Q: The target is YtxJ, a bacillithiol system protein from Bacillales. Its sequence is: MAQWRELTSLQDWKEVLEQSGDRPVLVFKHSTQCPVSAKAWEESQAYTNGEPRQDVSYVWVKVIEHRDVSNQIAQDLDVRHQSPQAILIKNGQQVWNTSHWHIKQEVLKDVLEQQ

The starting binder is a nanobody: QVQLVETGGGLVQPGGSLRLSCTASGYTINDYPTNWVRQAPGKGLEWLSGIEAGSDKTYYVDSVKGRFTISRDNAKNTLYLQMNSLQPDDTAVYFCARFATEDDPYPDGFYWGQGTQVTVSS

The predicted pose of the binder on its target:
């Protein structure tokens, strides 16, 4: 099992981005008002509640409640904002992303096993 | 203005079928991924199905796979949901919805219609 860290401030995001040089980071952008995001979040938690990679940091952000953090993620990674969105980061750069109903437990497993 | 209008709801007996329609205006429905969601009495919104922009690739929540079929008619700018083998648990208001974009007033949500009531009862 692995735990998701919620990002609630720009400082939280800065720390995670800097840490991405030591280990990969999987970011989940969640919209609390979107049923597609709710399903994608459920799928993401199913992955981490199973047998997730333990050498990856799992972080998430509420895109409506913490829009400043969500916007900064898009700027820093040069990834167009989507909601929901999953982004894999290595060394301060995105190496993979997907969005909406493409965020599934098996997709997350496949991409993380390829790294 | 972006507008979505759902029609085709009604009262049906268990085991019956309905086809819902969602007509889009103010944009081209094929340019955006579009969804069906529902809200049962006293419950939150439940995503059911989606269809890709520009393709016929489709997605379903497990509880409706094999019973519901999403489709799109680009000439009519209309999304459909064919619902078969309906059960009382399918009773809900059904909405079509497309994802909002950065250019929309509320970029982290859906554009959706007023919904259409589906009631499955003996």
């Amino acid at each position: 099992m692995a735990q998701w860290r919620e990002l609630t401030s720009l400082q939280d995001w800065k720390e995670v981005l800097e840490q991405s040089g030591d280990r990969p980071v999987l970011v989940f952008k969640h919209s609390t008002q979107c049923p597609v995001s709710a399903k994608a979040w459920e799928e993401s938690q199913a992955y981490t509640n199973g047998e997730p990679r333990q050498d990856v940091s799992y972080v998430w952000v509420k895109v409506i409640e913490h829009r400043d953090v969500s916007n900064q993620i898009a700027q820093d990674l040069d990834v167009r904002h989507q909601s929901p969105q999953a982004i894999l980061i290595k060394n301060g750069q995105q190496v993979w992303n997907t969005s909406h109903w493409h965020i599934k437990q098996e997709v997350l497993k496949d991409v993380l096993e390829q790294q | 203005q972006v507008q979505l209008v759902e029609t085709g709801g009604g009262l049906v007996q268990p085991g019956g079928s309905l086809r819902l329609s969602c007509t889009a205006s103010g944009y081209t429905i094929n340019d955006y991924p579009t969804n069906w969601v529902r809200q049962a009495p006293g419950k939150g919104l439940e995503w059911l199905s989606g269809i890709e922009a520009g393709s016929d690739k489709t997605y379903y929540v497990d509880s409706v796979k094999g019973r519901f079929t999403i489709s799109r008619d680009n000439a009519k700018n209309t999304l459909y949901l064919q619902m078969n083998s309906l059960q009382p648990d399918d009773t809900a208001v059904y909405f079509c919805a497309r994802f909002a974009t950065e250019d929309d007033p509320y970029p982290d949500g859906f554009y959706w219609g007023q919904g259409t009531q589906v009631t499955v009862s003996s």

Where is the site?

A: It spans the target's helix residues Pro35, Val36 and Arg67 and loop residues including Cys34, Val63, Arg80, His81 and His100 through His102. Numbering is sequential along each chain, not by antibody convention. All structures and binding outcomes here are computed predictions, not measurements.

Q: Does the first step, F99L in CDR3, improve affinity?

A: No, predicted affinity is about steady, so the start remains the working design. Leucine keeps phenylalanine's contacts with target Val36 and His100 but loses Trp101, while binder Asp108 gains a hydrogen bond to target Ser83. An aromatic ring seems dispensable here.

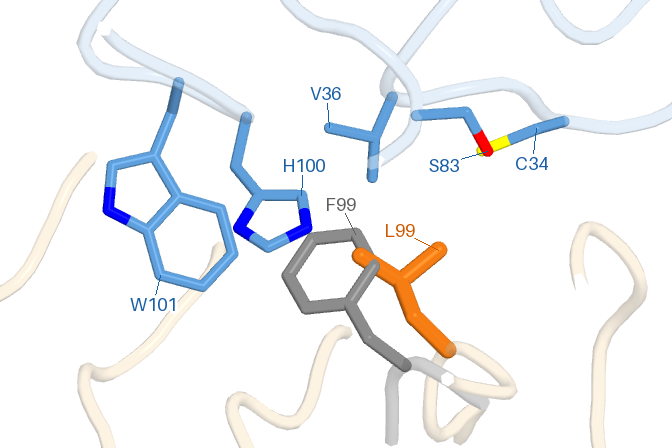
F99L, with the old side chain gray, the new one orange, and target residues including Val36, His100 and Trp101 blue. The close-ups each come from a single predicted structure, whose polar contacts are dashed; the description keeps to bonds found in a majority of the models.

Q: Is binding preserved with Y59F in CDR2?

A: Yes, it is essentially preserved in the model, and the edit is not kept. Either ring rests against target Trp101 and His102, suggesting that the hydroxyl adds little at this stage.

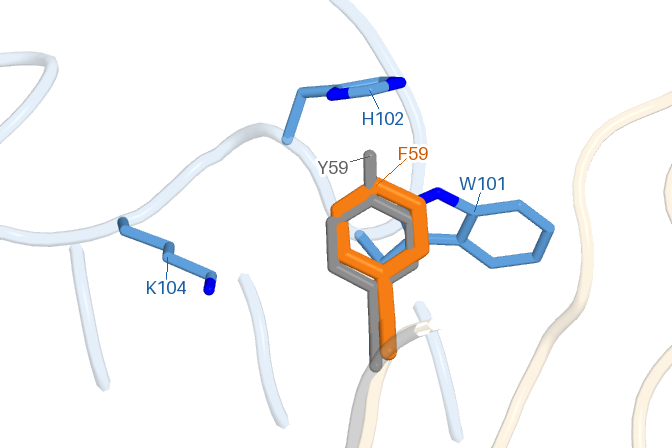
Y59F beside target Trp101, His102 and Lys104.

Q: Is binding worse or better with F99H, A100P and F110L in CDR3?

A: It is predicted to be better, and this becomes the working design. His99 holds target Val36 and His100 but loses Trp101, while Leu110 holds target Cys34 and Pro35 but loses Val36. Binder Asp108 gains a hydrogen bond to target Ser83. Binder position 100 makes no lasting contact either way. Proline may stiffen the loop, but no single edit can take the credit.

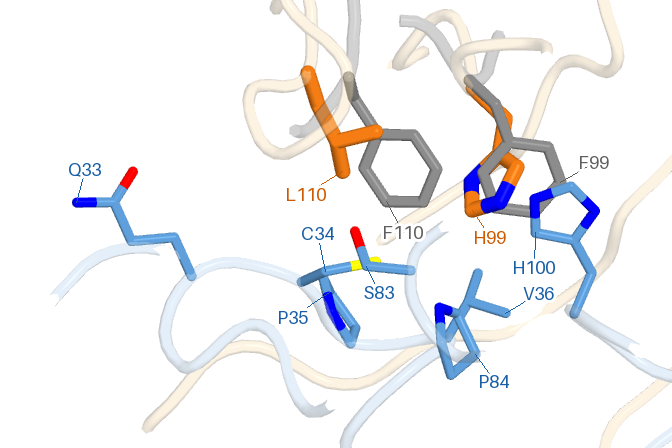
F99H and F110L near target Cys34, Pro35, Val36 and His100.

Q: How do P33K, Y59E and P107H alter recognition of the target?

A: Predicted recognition worsens sharply, and the edits are dropped. Binder Pro33 in CDR1 and Tyr59 lie against target Trp101, and Pro107 in CDR3 against target His81. The variant cannot be placed reliably. Charges may suit the tryptophan's flat face poorly, though the edits cannot be separated.

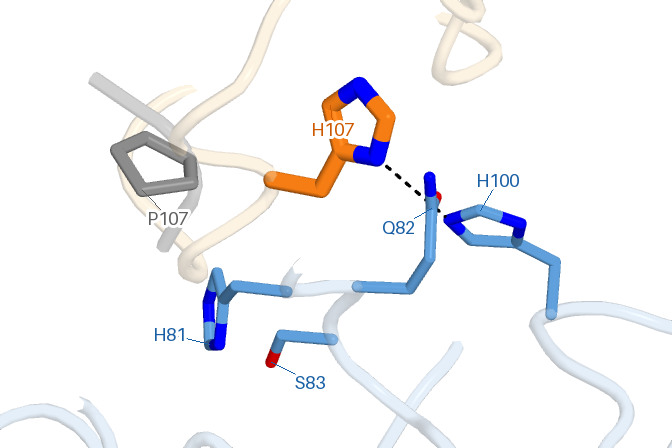
P107H near target His81, Gln82, Ser83 and His100.

Q: Is the G50Y, D103E, L110D variant stronger or weaker than the working design?

A: Much weaker, by prediction, with no dependable bound arrangement, so it is discarded. Gly50 in CDR2 only grazes target Trp101, and Asp103 in CDR3 has no regular partner. Tyrosine may crowd the interface, and aspartate puts a charge where Leu110 covers target Cys34 and Pro35.

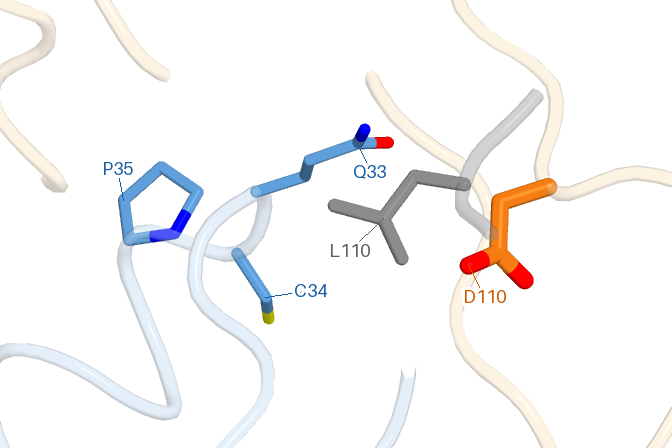
L110D, laid onto the earlier design's pose, near target Gln33, Cys34 and Pro35.

Q: Do N35I, G50R and H99Y improve affinity?

A: No, predicted affinity drops steeply, and none is kept. In the working design, Asn35 in CDR1 meets target Trp101, Gly50 skims it, and His99 meets target Val36 and His100. Extra bulk may not fit there, but the variant's placement is too uncertain to tell.

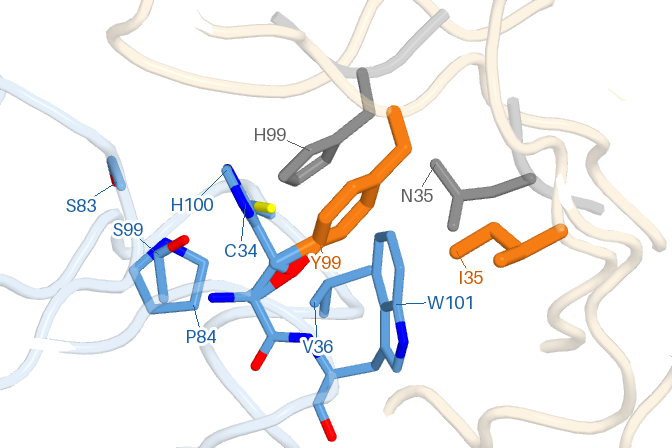
H99Y and N35I near target Val36, His100 and Trp101.

Q: Is binding preserved with E52D in CDR2?

A: It is preserved and improved in the prediction, so Asp52 joins the working design. Glutamate only brushes target Trp101 and His102, whereas aspartate hydrogen-bonds to both. The charge is the same, so the shorter side chain probably positions the carboxylate better.

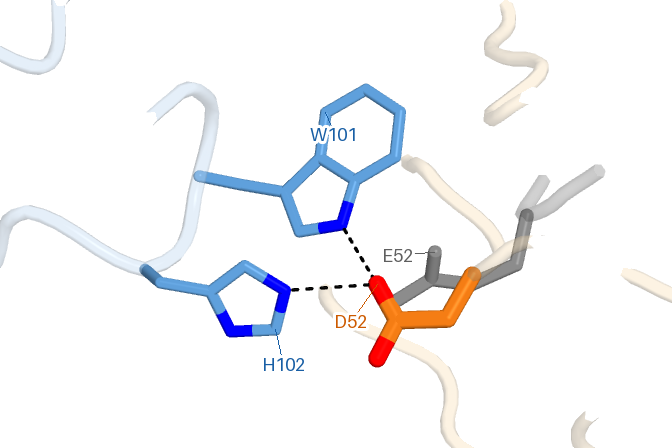
E52D beside target Trp101 and His102.

Q: Is binding worse or better with T101G and Y106D in CDR3?

A: Modelled binding is far better, and both carry forward. Neither old residue engages the target consistently, nor does Gly101, but Asp106 forms a salt bridge with target Arg67. Meanwhile, binder Asp108 loses its backbone hydrogen bond to target Ser31, and binder Leu110 leaves target Pro35. The new charge pair plausibly outweighs those losses, though glycine's flexibility could also contribute.

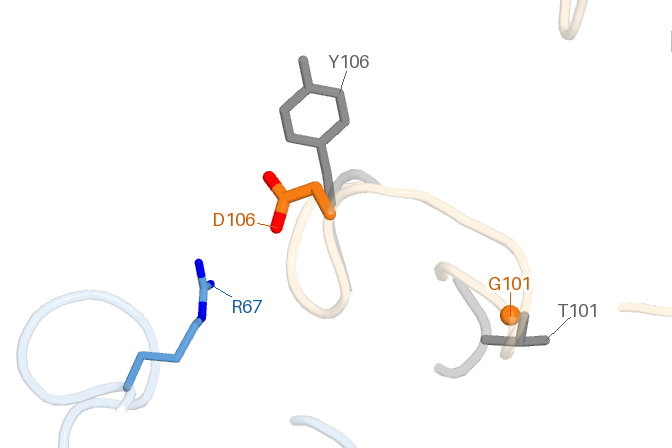
Y106D and T101G with target Arg67.

Q: How does H99S alter recognition?

A: Predicted recognition worsens greatly, so His99 stays. Histidine sits against target Val36 and His100, while serine scarcely reaches His100 and Trp101. Since phenylalanine and leucine also make histidine's contacts, serine is probably too small.

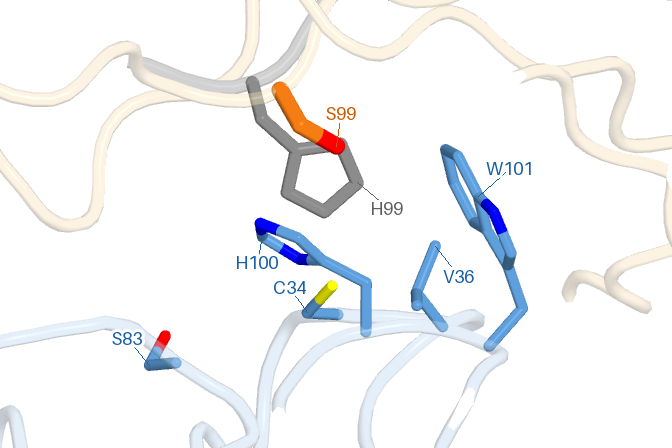
H99S near target Val36, His100 and Trp101.

Q: Do E102Q and D108L in CDR3 make a stronger or weaker binder?

A: A far weaker one in the model, and neither is kept. Gln102 still touches target Arg80, but a hydrogen bond replaces the salt bridge. Leu108 lies against target Val63 and Ile64, giving up aspartate's salt bridge to Arg67 and hydrogen bonds to His81 and Ser83. Either lost charge could matter.

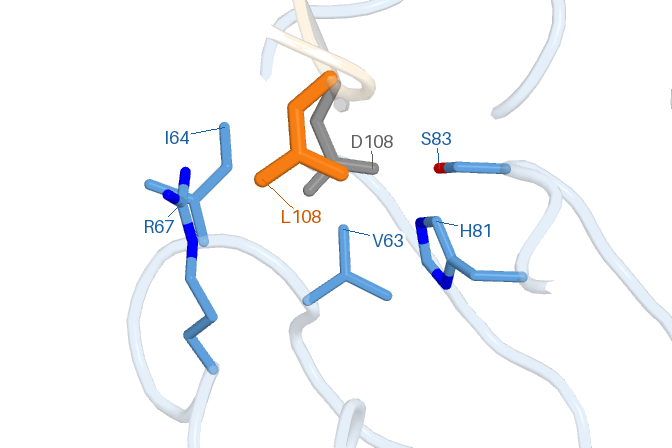
D108L among target Val63, Ile64, Arg67, His81 and Ser83.

Q: Do D52L and D108S improve affinity?

A: No, computed affinity falls a long way, and the working design stands. No trustworthy complex emerges. Leucine's side chain cannot make Asp52's hydrogen bonds to target Trp101 and His102, and serine lacks Asp108's charge for target Arg67, so both regions may suffer.

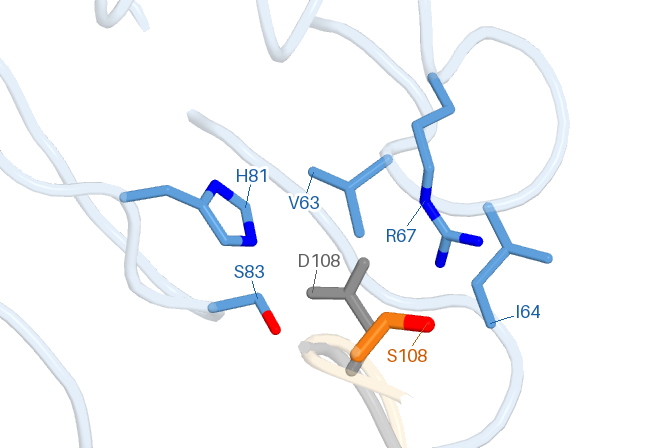
D108S, laid onto the earlier design's pose, near target Arg67, His81 and Ser83.

Q: Is binding preserved with I51W, H99T and D108I?

A: No, predicted binding is greatly reduced, and the edits are dropped. Ile51 in CDR2 hardly meets target Trp101. Threonine may underfill His99's place by target Val36, and isoleucine cannot reproduce binder Asp108's polar bonds. With the variant's position unresolved, these remain inferences.

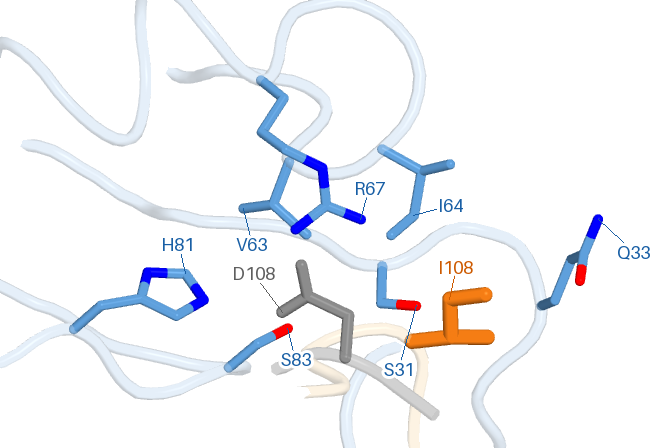
D108I near target Val63, Arg67, His81 and Ser83.

Q: Is binding worse or better with D52F, E102W and D108Q?

A: It is expected to be far worse, so none carries forward. The edits remove the carboxylates facing target Trp101 and His102, Arg80, and Arg67. Lost polar bonds or added bulk could be responsible, but the model offers no settled fit to inspect.

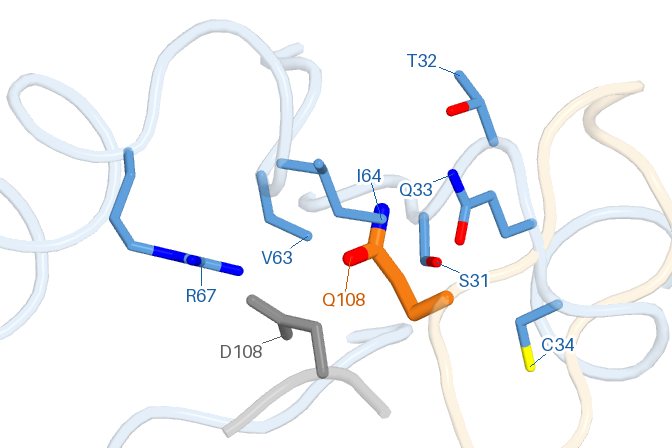
D108Q, laid onto the earlier design's pose, near target Ser31, Val63 and Arg67.

Q: How does D52E alter recognition?

A: Modelled recognition worsens, and Asp52 stays. Glutamate leans on target Trp101 without aspartate's hydrogen bonds to it and His102, and binder Asn35 loses contact with that tryptophan. Length again seems to matter.

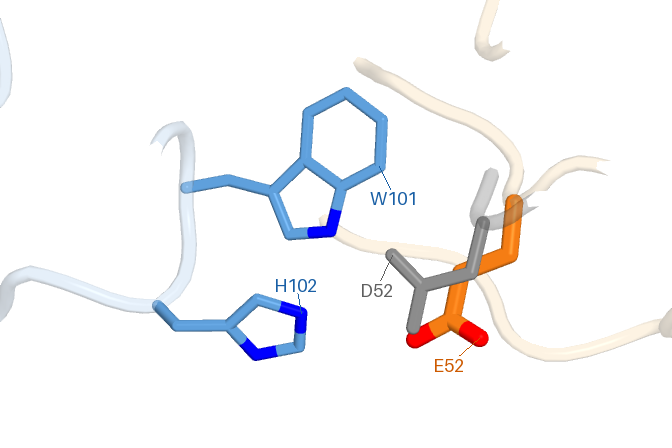
D52E beside target Trp101 and His102.

Q: Is the D108M variant stronger or weaker than the working design?

A: It is predicted to be much weaker and is set aside. Aspartate engages target Val63, Arg67, His81 and Ser83, whereas methionine maintains no contact. A long nonpolar chain apparently suits this largely polar spot poorly.

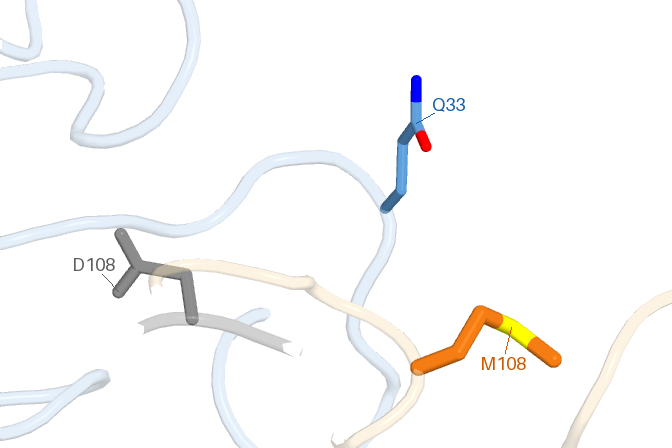
D108M near target Gln33, with the old binder laid onto the new pose.

Q: Does D108N improve affinity?

A: No, predicted affinity drops, though less than with methionine, and Asp108 stays. Asparagine touches target Val63 and Ile64 and hydrogen-bonds to His81 and the Val63 backbone, but loses the Arg67 salt bridge and the Ser83 bond. It is nearly aspartate's shape, which points to the charge as important.

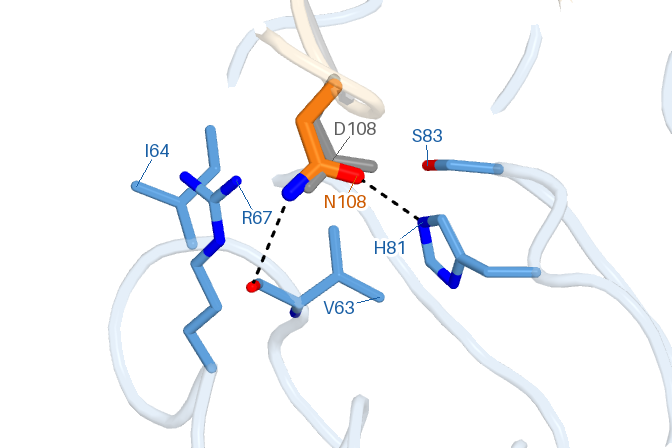
D108N among target Val63, Ile64, Arg67, His81 and Ser83.

Q: Which design is best overall?

A: The one carrying E52D, F99H, A100P, T101G, Y106D and F110L. It is predicted to bind far better than the start, with a confidently modelled interface. Its sequence is: QVQLVETGGGLVQPGGSLRLSCTASGYTINDYPTNWVRQAPGKGLEWLSGIDAGSDKTYYVDSVKGRFTISRDNAKNTLYLQMNSLQPDDTAVYFCARHPGEDDPDPDGLYWGQGTQVTVSS

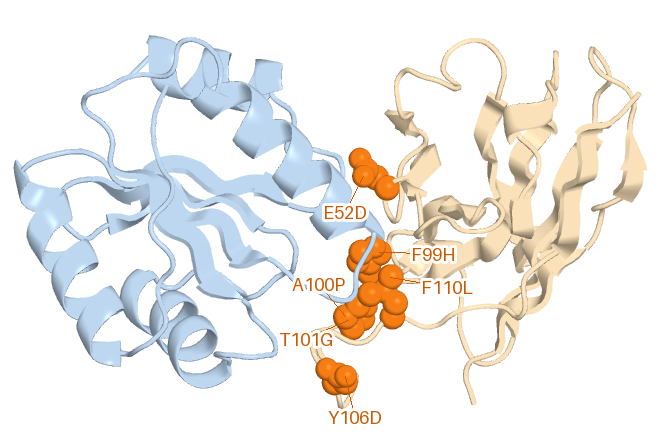
The final complex, with the target pale blue, the binder pale orange, and side chains that differ from the start as orange spheres.

Q: What does this target want from a binder?

A: The predictions favor an acidic CDR3. Asp108, facing target Arg67, His81 and Ser83, has the clearest support. Asp106 and Glu102 pair with target Arg67 and Arg80, though neither is varied alone. The predictions also favor a short carboxylate at binder position 52 for target Trp101 and His102, and enough bulk at binder position 99 to reach target Val36 and His100.

Around these, binder Pro33, Asn35 and Tyr59 cradle target Trp101, binder Leu110 covers target Cys34, and framework Val37, Leu45, Trp47 and Trp112 give target Pro35 a nonpolar seat. The predictions disfavor neutralizing binder Asp108, lengthening Asp52 or shrinking His99 to serine. More tentatively, from combined edits, they disfavor bulk at binder position 50 and charges at 33, 59 or 110.